User: The target is a wall-associated receptor kinase galacturonan-binding domain-containing protein from Pentapetalae.

Target sequence: MGGIPVHTVLIANTCVNGCVISNIHVACGKFSSVLLIDPTKFKRLEYNDCLVNGGRPLANGAVISFKYVNSFRYDLSVSKVVCD

Starting nanobody, numbered sequentially: QVQLVESGGGLVQPGGSLRLSCAASGFTISDYNMGWYRQAPGKQRELVARFRKDGRTKYADSVKGRFTISGDNAKNTVYLQMNSLKPEDTAVYYCNADTGRYVNIDGDYLYWGQGTQVTVSS

Predicted starting complex, target first:
């Protein structure tokens, strides 16, 4: 993307009990992307707090994916989930 | 370093069979939950079959009775036997390993292979 790297992120619900996972938050630092990410998939709420899937449930076995554009590769980690 | 290498994909007629293999290196498959996912163009990647480290299996409803996941610890390899293939099964198939966490992000607790193409058409 104009010489700036594109990074692909995959987030999967691998719960073995078949549960649905909702309210997924990710520790994302000062996350930013040169190109807008679909905010229904991934958006920064504030410093080091990004929301996945708008907080909506991610069915068991489902994968959500998005791409971001930044010279920096963020080390993303799950910080909050609700398991039903 | 962890590596998953899929093989066995190809072109097959409806009603045919294929066996996919996923050779693992850098870890022991019995320590992980292993799985197969698939992704058709323009669609999200979806779970096909999962083989838990405790030996239990899970299948997507669309493949139950047709696909069988199995593991061979001696060869450190996971298989997907696909029978009665349909055009709807056309996709890139990915091997996966995870540690049993509720949610995994690529690169931390979720590892993927490069994928192998399966095409079912007459």
């Amino acid at each position: 993307m104009g010489g700036i790297p594109v990074h692909t992120v995959l987030i999967a619900n691998t719960c073995v009990n078949g549960c649905v996972i909702s309210n997924i938050h990710v520790a994302c630092g000062k996350f930013s992307s040169v190109l807008l990410i679909d905010p229904t998939k991934f958006k920064r709420l504030e410093y080091n707090d990004c929301l996945v899937n708008g907080g909506r449930p991610l069915a068991n076995g489902a994968v959500i994916s998005f791409k971001y554009v930044n010279s920096f590769r963020y080390d993303l980690s799950v910080s909050k989930v609700v398991c039903d | 370093q962890v590596q998953l290498v899929e093989s066995g994909g190809g072109l097959v007629q409806p009603g045919g069979s294929l066996r996919l293999s996923c050779a693992a290196s850098g870890f022991t498959i019995s320590d992980y939950n292993m799985g197969w996912y698939r992704q058709a163009p323009g669609k999200q990647r979806e779970l096909v079959a999962r083989f838990r480290k405790d030996g239990r299996t899970k299948y997507a409803d669309s493949v139950k009775g047709r696909f069988t996941i199995s593991g061979d610890n001696a060869k450190n390899t996971v298989y997907l036997q696909m029978n009665s293939l349909k055009p709807e099964d056309t996709a890139v198939y990915y091997c996966n390993a995870d540690t049993g966490r509720y949610v995994n992000i690529d690169g931390d607790y979720l590892y993927w292979g490069q994928g192998t193409q399966v095409t079912v058409s007459s």

Reply: All structures and binding changes here are computed predictions, unconfirmed by measurement.

User: The start, our initial reference, has no reliable pose to show contacts. Does swapping R52I in CDR2 and D98S in CDR3 retain, exceed or fall short of its binding?

Reply: Predicted binding far exceeds it. Ile52 packs against target Val16, and Ser98 against target Thr14. Uncharged side chains may suit these spots better, though their contributions are inseparable. This variant becomes the reference.

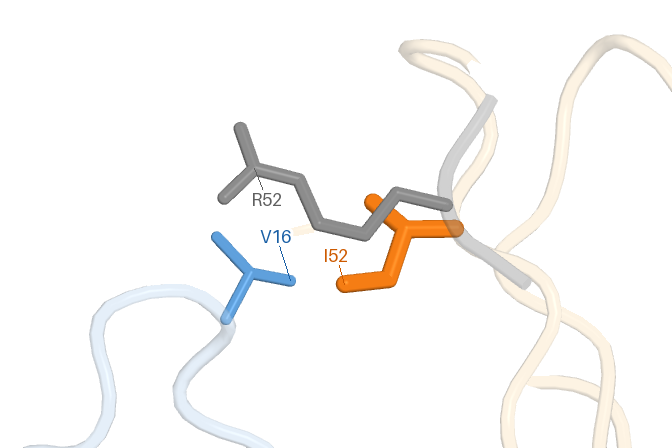
R52I beside target Val16, with the old side chain gray, the new one orange and target residues blue. Only one of the repeated predictions is pictured each time, with dashes for its possible hydrogen bonds; the text follows the consensus of the predictions, so the two can differ.

User: In CDR3, Tyr102 pairs its backbone with target Thr14 and Cys15 and touches Cys15, Cys19, Ile21 and Cys83. Asn104 hydrogen-bonds to target Ala12 and Thr14. Where does Y102N with N104S land?

Reply: On par, by prediction, so the reference stays. Both positions keep their hydrogen bonds, while Asn102 gives up target Cys19 and Ile21. Backbone pairing may matter more here than the aromatic ring.

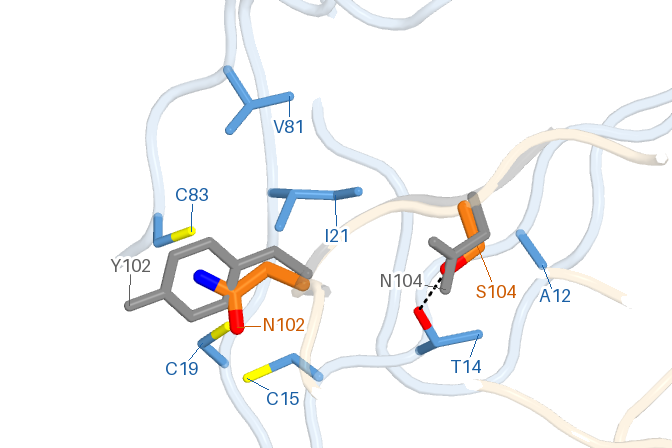
Y102N and N104S among target Ala12, Thr14, Cys15, Ile21 and Cys83.

User: Leu110 in CDR3 touches target Ala12. Evaluate L110W together with N104S at the Ala12 and Thr14 contact.

Reply: It is predicted to outperform the reference and replaces it. Ser104 preserves the hydrogen bonds, and Trp110 spreads across target Leu10, Ile11, Ala12 and Thr14. The broad ring plausibly covers more of this largely nonpolar strand, though neither swap appears alone.

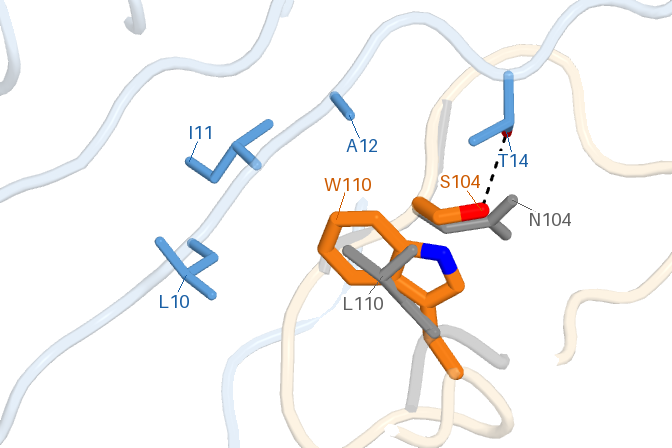
N104S and L110W against target Leu10, Ile11, Ala12 and Thr14.

User: Ser104 hydrogen-bonds to target Ala12 and Thr14, and neighboring Ile105 contacts target Val9, Ile11, Val26, Leu76 and Val78. Following S104M and I105L, how does the binder compare?

Reply: Modelled binding is much worse, so both are dropped. Met104 lacks the side-chain bond to Thr14, and Leu105 trades Val9 for Ser77. Binder Arg56 also loses target Asn17. Either the missing hydroxyl or the altered branching could be responsible.

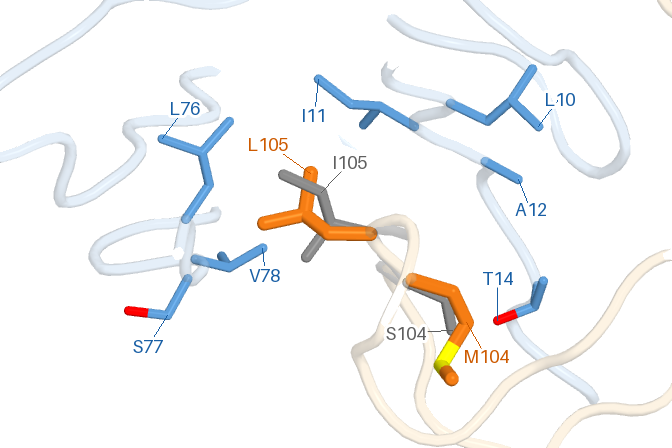
S104M and I105L near target Ile11, Ala12, Thr14, Leu76 and Val78.

User: Val103 in CDR3 nestles among target Ile21, Ile24, Val78 and Val81, near Ile105's hydrophobic patch. Claim: V103I with I105V binds better. Agree or disagree?

Reply: Disagree; it is predicted to bind far worse, with no dependable pose. Adding a carbon at 103 might crowd the site, while removing one at 105 might leave a gap. The reference stands.

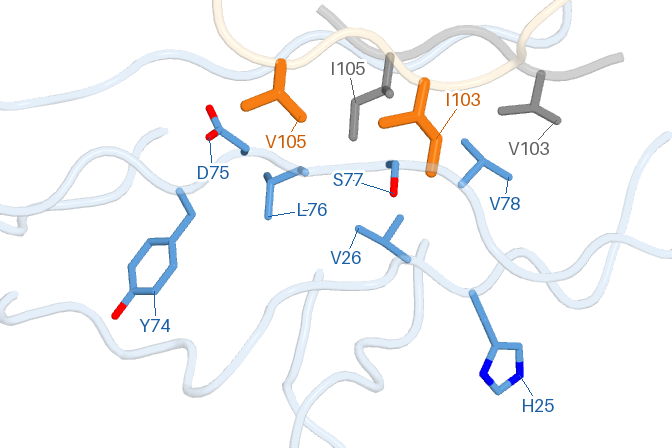
V103I and I105V laid onto the earlier design's pose, near target Val26, Leu76 and Val78.

User: Ile52 rests on target Val16, while Gly107 in CDR3 has no lasting contact. Tell me whether I52V with G107A affects binding.

Reply: It seems to: predicted binding weakens sharply, and neither is kept. Val52 still meets Val16, and Ala107 grazes target Thr8 and Arg73. Binder Tyr102, Val103 and Ser104 each lose some packing, perhaps because the loop needs glycine's flexibility, though Val52 could also contribute.

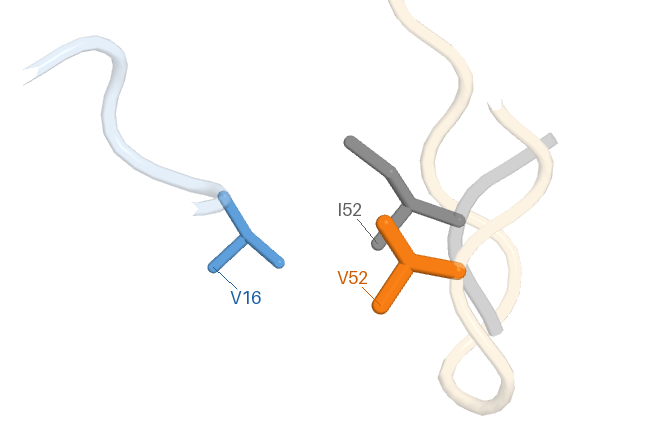
I52V beside target Val16.

User: Tyr102 pairs with target Thr14 and Cys15, and Ser104 with target Ala12. Does Y102F with S104Q retain, exceed or fall short of the reference's binding?

Reply: It falls far short in the prediction and is discarded. Phe102 now pairs with Ala12 and Gln104 with target Leu10, which binder Asp106 loses. The loop has slipped two residues along the strand, possibly because glutamine fits poorly in serine's place.

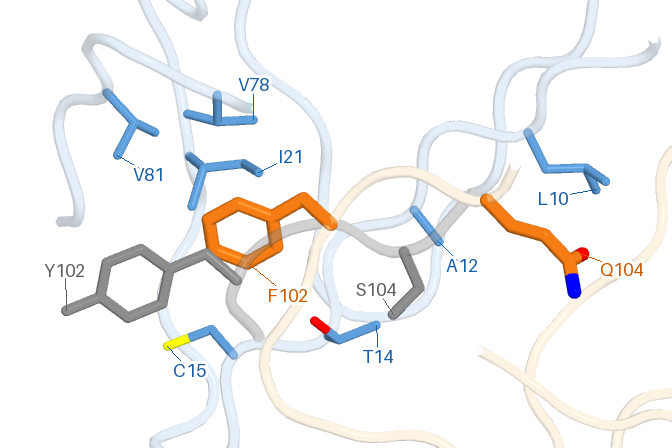
Y102F and S104Q, with the old binder laid onto the new pose, near target Leu10, Ala12, Thr14 and Ile21.

User: In CDR2, Ile52 touches target Val16, and Arg56 hydrogen-bonds to Val16's backbone and target Asn17. Where does I52R with R56E land?

Reply: Far below the reference, by prediction, without a credible pose. Arginine returns charge to a nonpolar contact, and glutamate cannot donate hydrogen bonds as arginine does. Either could hurt, and neither carries forward.

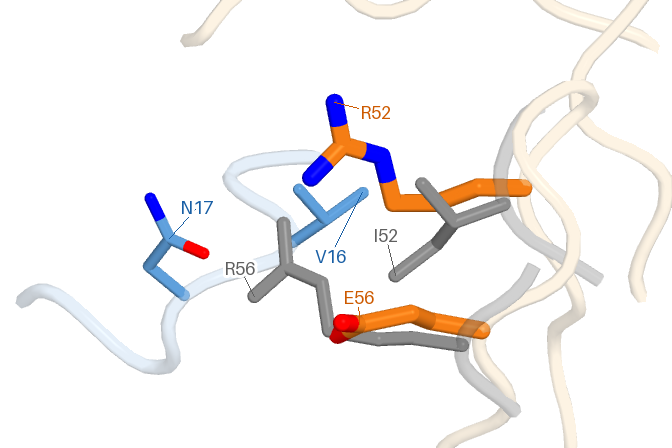
I52R and R56E near target Val16 and Asn17.

User: Evaluate I52Q with V103L, which changes the contact with target Val16 and the one with target Ile21, Ile24, Val78 and Val81.

Reply: It probably underperforms the reference by a wide margin, and no clear pose emerges. Glutamine is polar for a valine partner, and leucine may be too bulky at 103. Both are set aside.

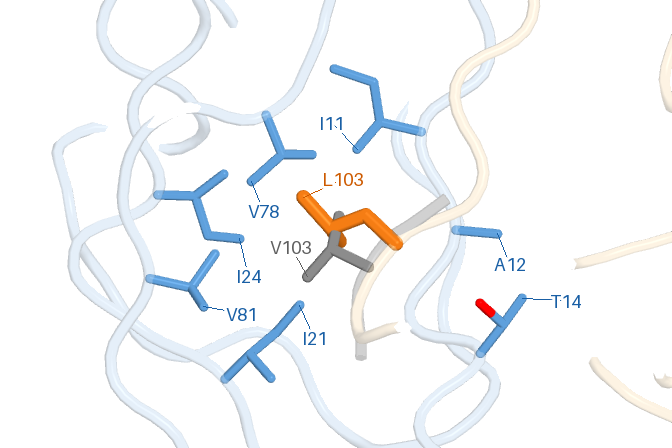
V103L among target Ile21, Ile24, Val78 and Val81.

User: Asn33 in CDR1 only brushes target Val16. Tyr102 pairs with target Thr14 and Cys15 and touches Cys15, Ile21 and Cys83. Following N33D and Y102Q, how does the binder compare?

Reply: It is expected to bind better and becomes the reference. Asp33 still only brushes Val16. Gln102 keeps the backbone bonds and both cysteine contacts but loses Ile21. These contacts don't explain the gain, although they again suggest the ring is dispensable.

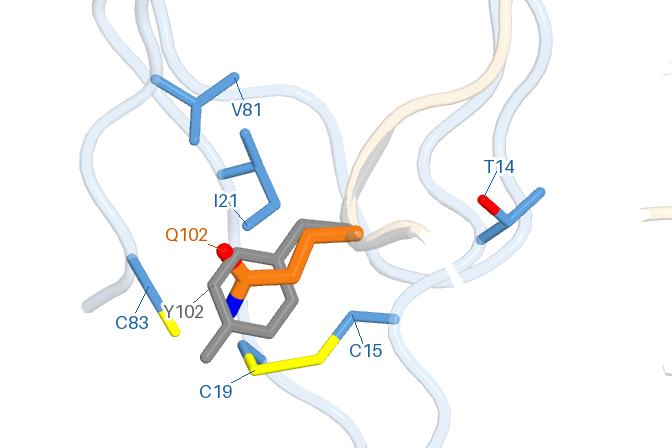
Y102Q near target Thr14, Cys15, Ile21 and Cys83.

User: Gln102 holds target Thr14, Cys15 and Cys83, and Trp110 covers target Leu10, Ile11, Ala12 and Thr14. Claim: Q102E with W110Q binds better. Agree or disagree?

Reply: Disagree; computed binding is much worse, so the reference stays. Glu102 keeps the backbone pairing, but Gln110 offers just a hydrogen bond to Leu10's backbone. Lost nonpolar coverage is a likely cost, and the new charge may add to it.

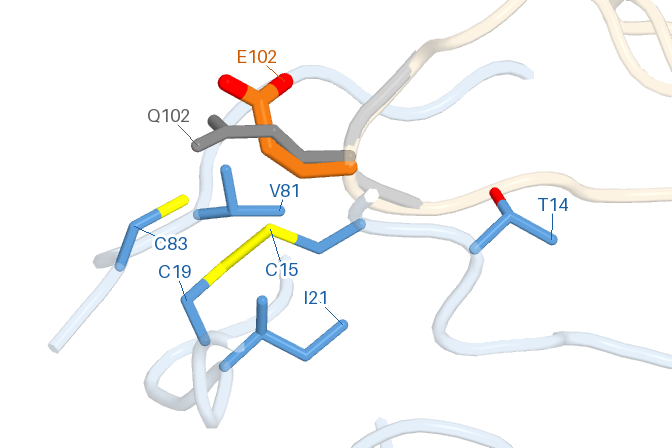
Q102E near target Thr14, Cys15 and Cys83.

User: Gln102 and Ser104 both hydrogen-bond to target Thr14. Tell me whether Q102E with S104K affects binding.

Reply: It seems to: predicted binding drops steeply, with no trustworthy pose. Two charges beside the paired backbones may be costly to shield from water, and lysine is much longer than serine. Neither stays.

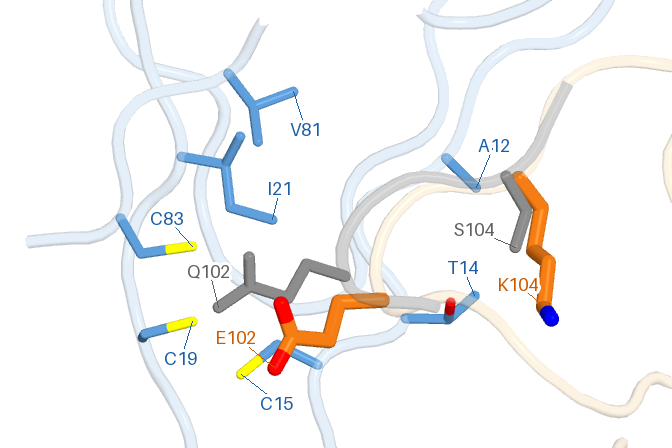
Q102E and S104K near target Ala12, Thr14, Cys15 and Cys83.

User: Gln102 touches target Cys15 and Cys83, while Ile105 fills the patch around target Ile11, Val26 and Val78. Does Q102Y with I105V retain, exceed or fall short of the reference's binding?

Reply: It is predicted to fall far short, with an uncertain pose, and is dropped. Tyr102 was compatible with earlier references, so suspicion falls on Val105 underfilling its patch.

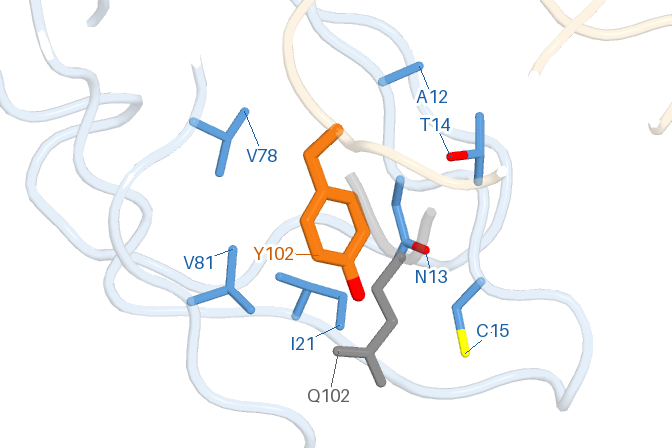
Q102Y laid onto the earlier design's pose, near target Thr14, Cys15 and Ile21.

User: Ile52 meets target Val16, and Val103 sits against target Ile21, Ile24, Val78 and Val81. Where does I52V with V103I land?

Reply: Far below the reference in the prediction, with no convincing pose, so it goes no further. Both swaps preserve hydrophobicity, which suggests that exact size matters at one or both sites.

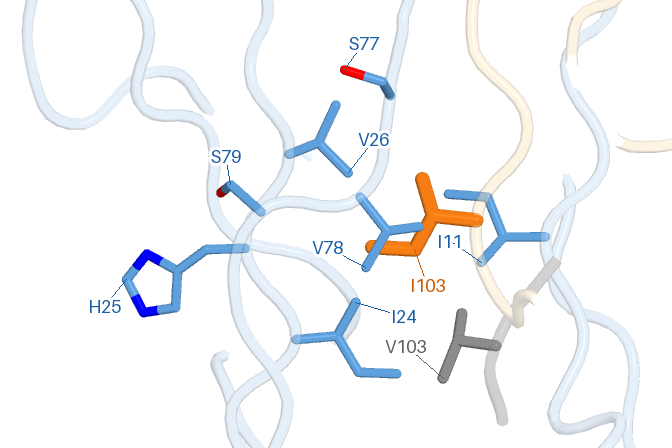
V103I laid onto the earlier design's pose, near target Ile11, Ile24, Val26 and Val78.

User: Lys58 in CDR2 skims target Asn60, and Ser104 bonds to target Ala12 and Thr14. Evaluate K58N with S104L.

Reply: It is expected to underperform badly, lacks a reliable pose and is not kept. Lys58 makes so little contact that Leu104 is the likelier cause, adding bulk without a side-chain hydrogen bond.

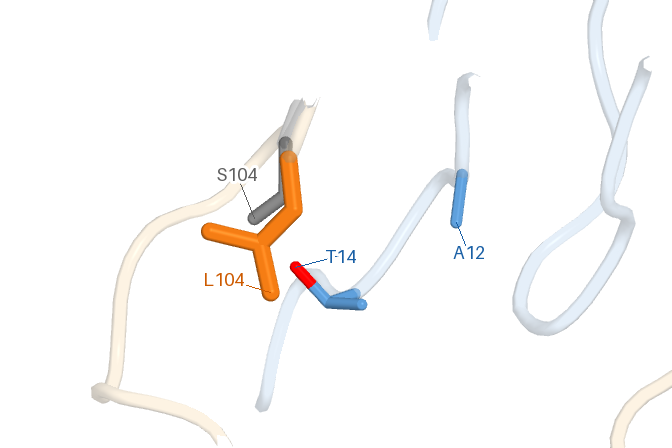
S104L beside target Ala12 and Thr14.

User: Asp33 grazes target Val16. Arg50 in CDR2 lies against target Thr14 and hydrogen-bonds to its backbone. Following D33E and R50W, how does the binder compare?

Reply: Predicted binding is far worse, and the pose is unresolved. Rigid tryptophan may fail to reproduce arginine's reach to that backbone, though Glu33 could share the blame. The reference holds.

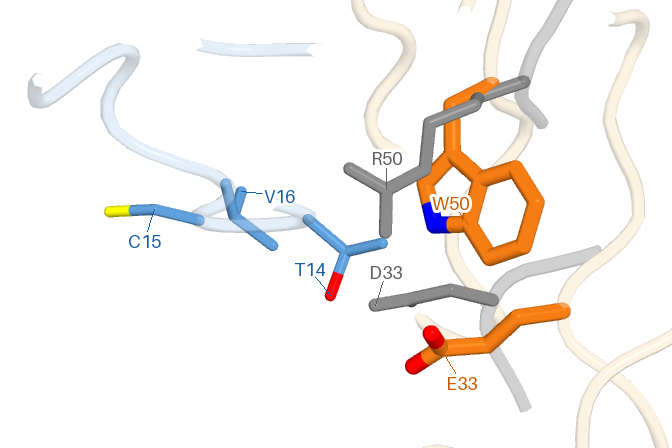
R50W and D33E near target Thr14, Cys15 and Val16.

User: Asp33 lies at the edge of target Val16, and Ser104's hydroxyl bonds to target Thr14. Claim: D33Y with S104K binds better. Agree or disagree?

Reply: Disagree; modelled binding is much weaker, so neither is adopted. Tyr33 does pack against Val16, but Lys104 lacks the Thr14 bond, and binder Trp110 loses target Ile11 and Thr14. The long lysine may be disturbing its neighbors.

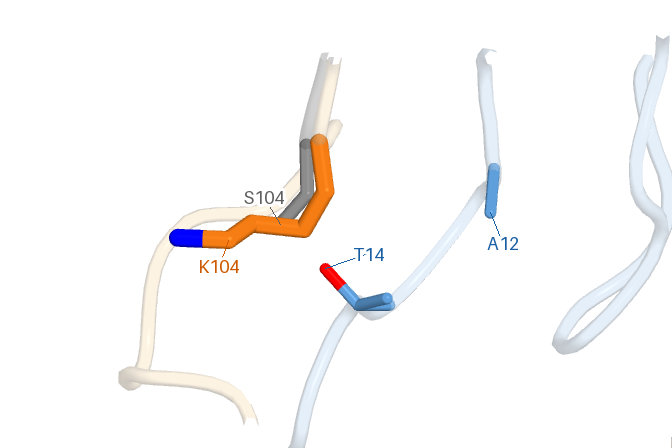
S104K beside target Ala12 and Thr14.

User: In CDR3, Arg101's backbone hydrogen-bonds to target Thr14, and Asp108 touches target Ser77. Tell me whether R101Y with D108N affects binding.

Reply: It seems to: computed binding weakens greatly, leaving no dependable pose, and both are dropped. The contacts don't show why, since tyrosine could supply the same backbone bond and asparagine resembles aspartate in shape.

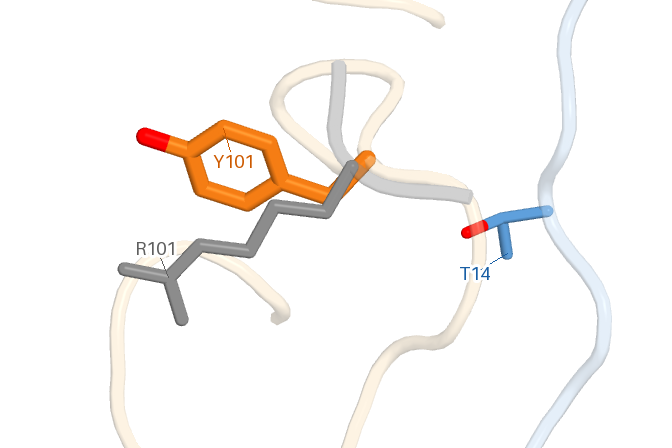
R101Y beside target Thr14.

User: Which design is best overall, and what does this target want?

Reply: The best carries N33D, R52I, D98S, Y102Q, N104S and L110W. It has a well-defined modelled interface and is predicted to bind far better than the start.

Final sequence: QVQLVESGGGLVQPGGSLRLSCAASGFTISDYDMGWYRQAPGKQRELVARFIKDGRTKYADSVKGRFTISGDNAKNTVYLQMNSLKPEDTAVYYCNASTGRQVSIDGDYWYWGQGTQVTVSS

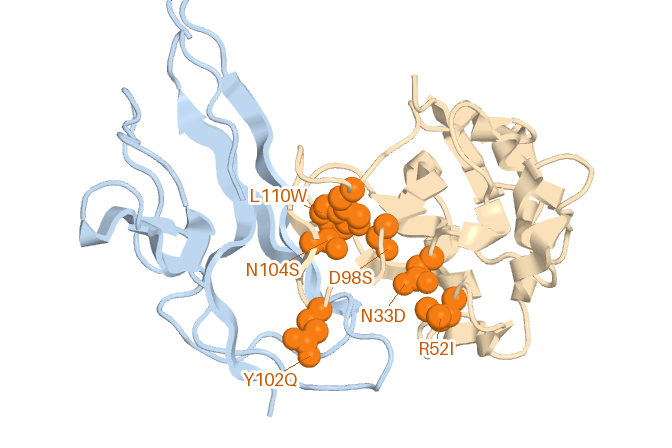
The final complex, with the target pale blue, the binder pale orange and side chains that differ from the start as orange spheres.

The predictions favor a CDR3 that pairs like an extra strand: binder Gln102 with target Thr14 and Cys15, Ser104 with Ala12, and Asp106 with Leu10. Between them, binder Val103 and Ile105 fit the hydrophobic surface around target Ile11, Ile21, Ile24, Val26 and Val78. Position 104 suits a small polar side chain, 102 accepts several neutral polar ones, and 110 suits a broad aromatic over the target strand. In CDR2, the predictions favor isoleucine at 52 against target Val16, with Arg50 and Arg56 donating hydrogen bonds nearby.

They disfavor long side chains at 104, glutamate at 102, reshaping 103 or 105, and smaller or polar replacements at 52 and 110. Because the swaps come in pairs, these single-position preferences remain inferences.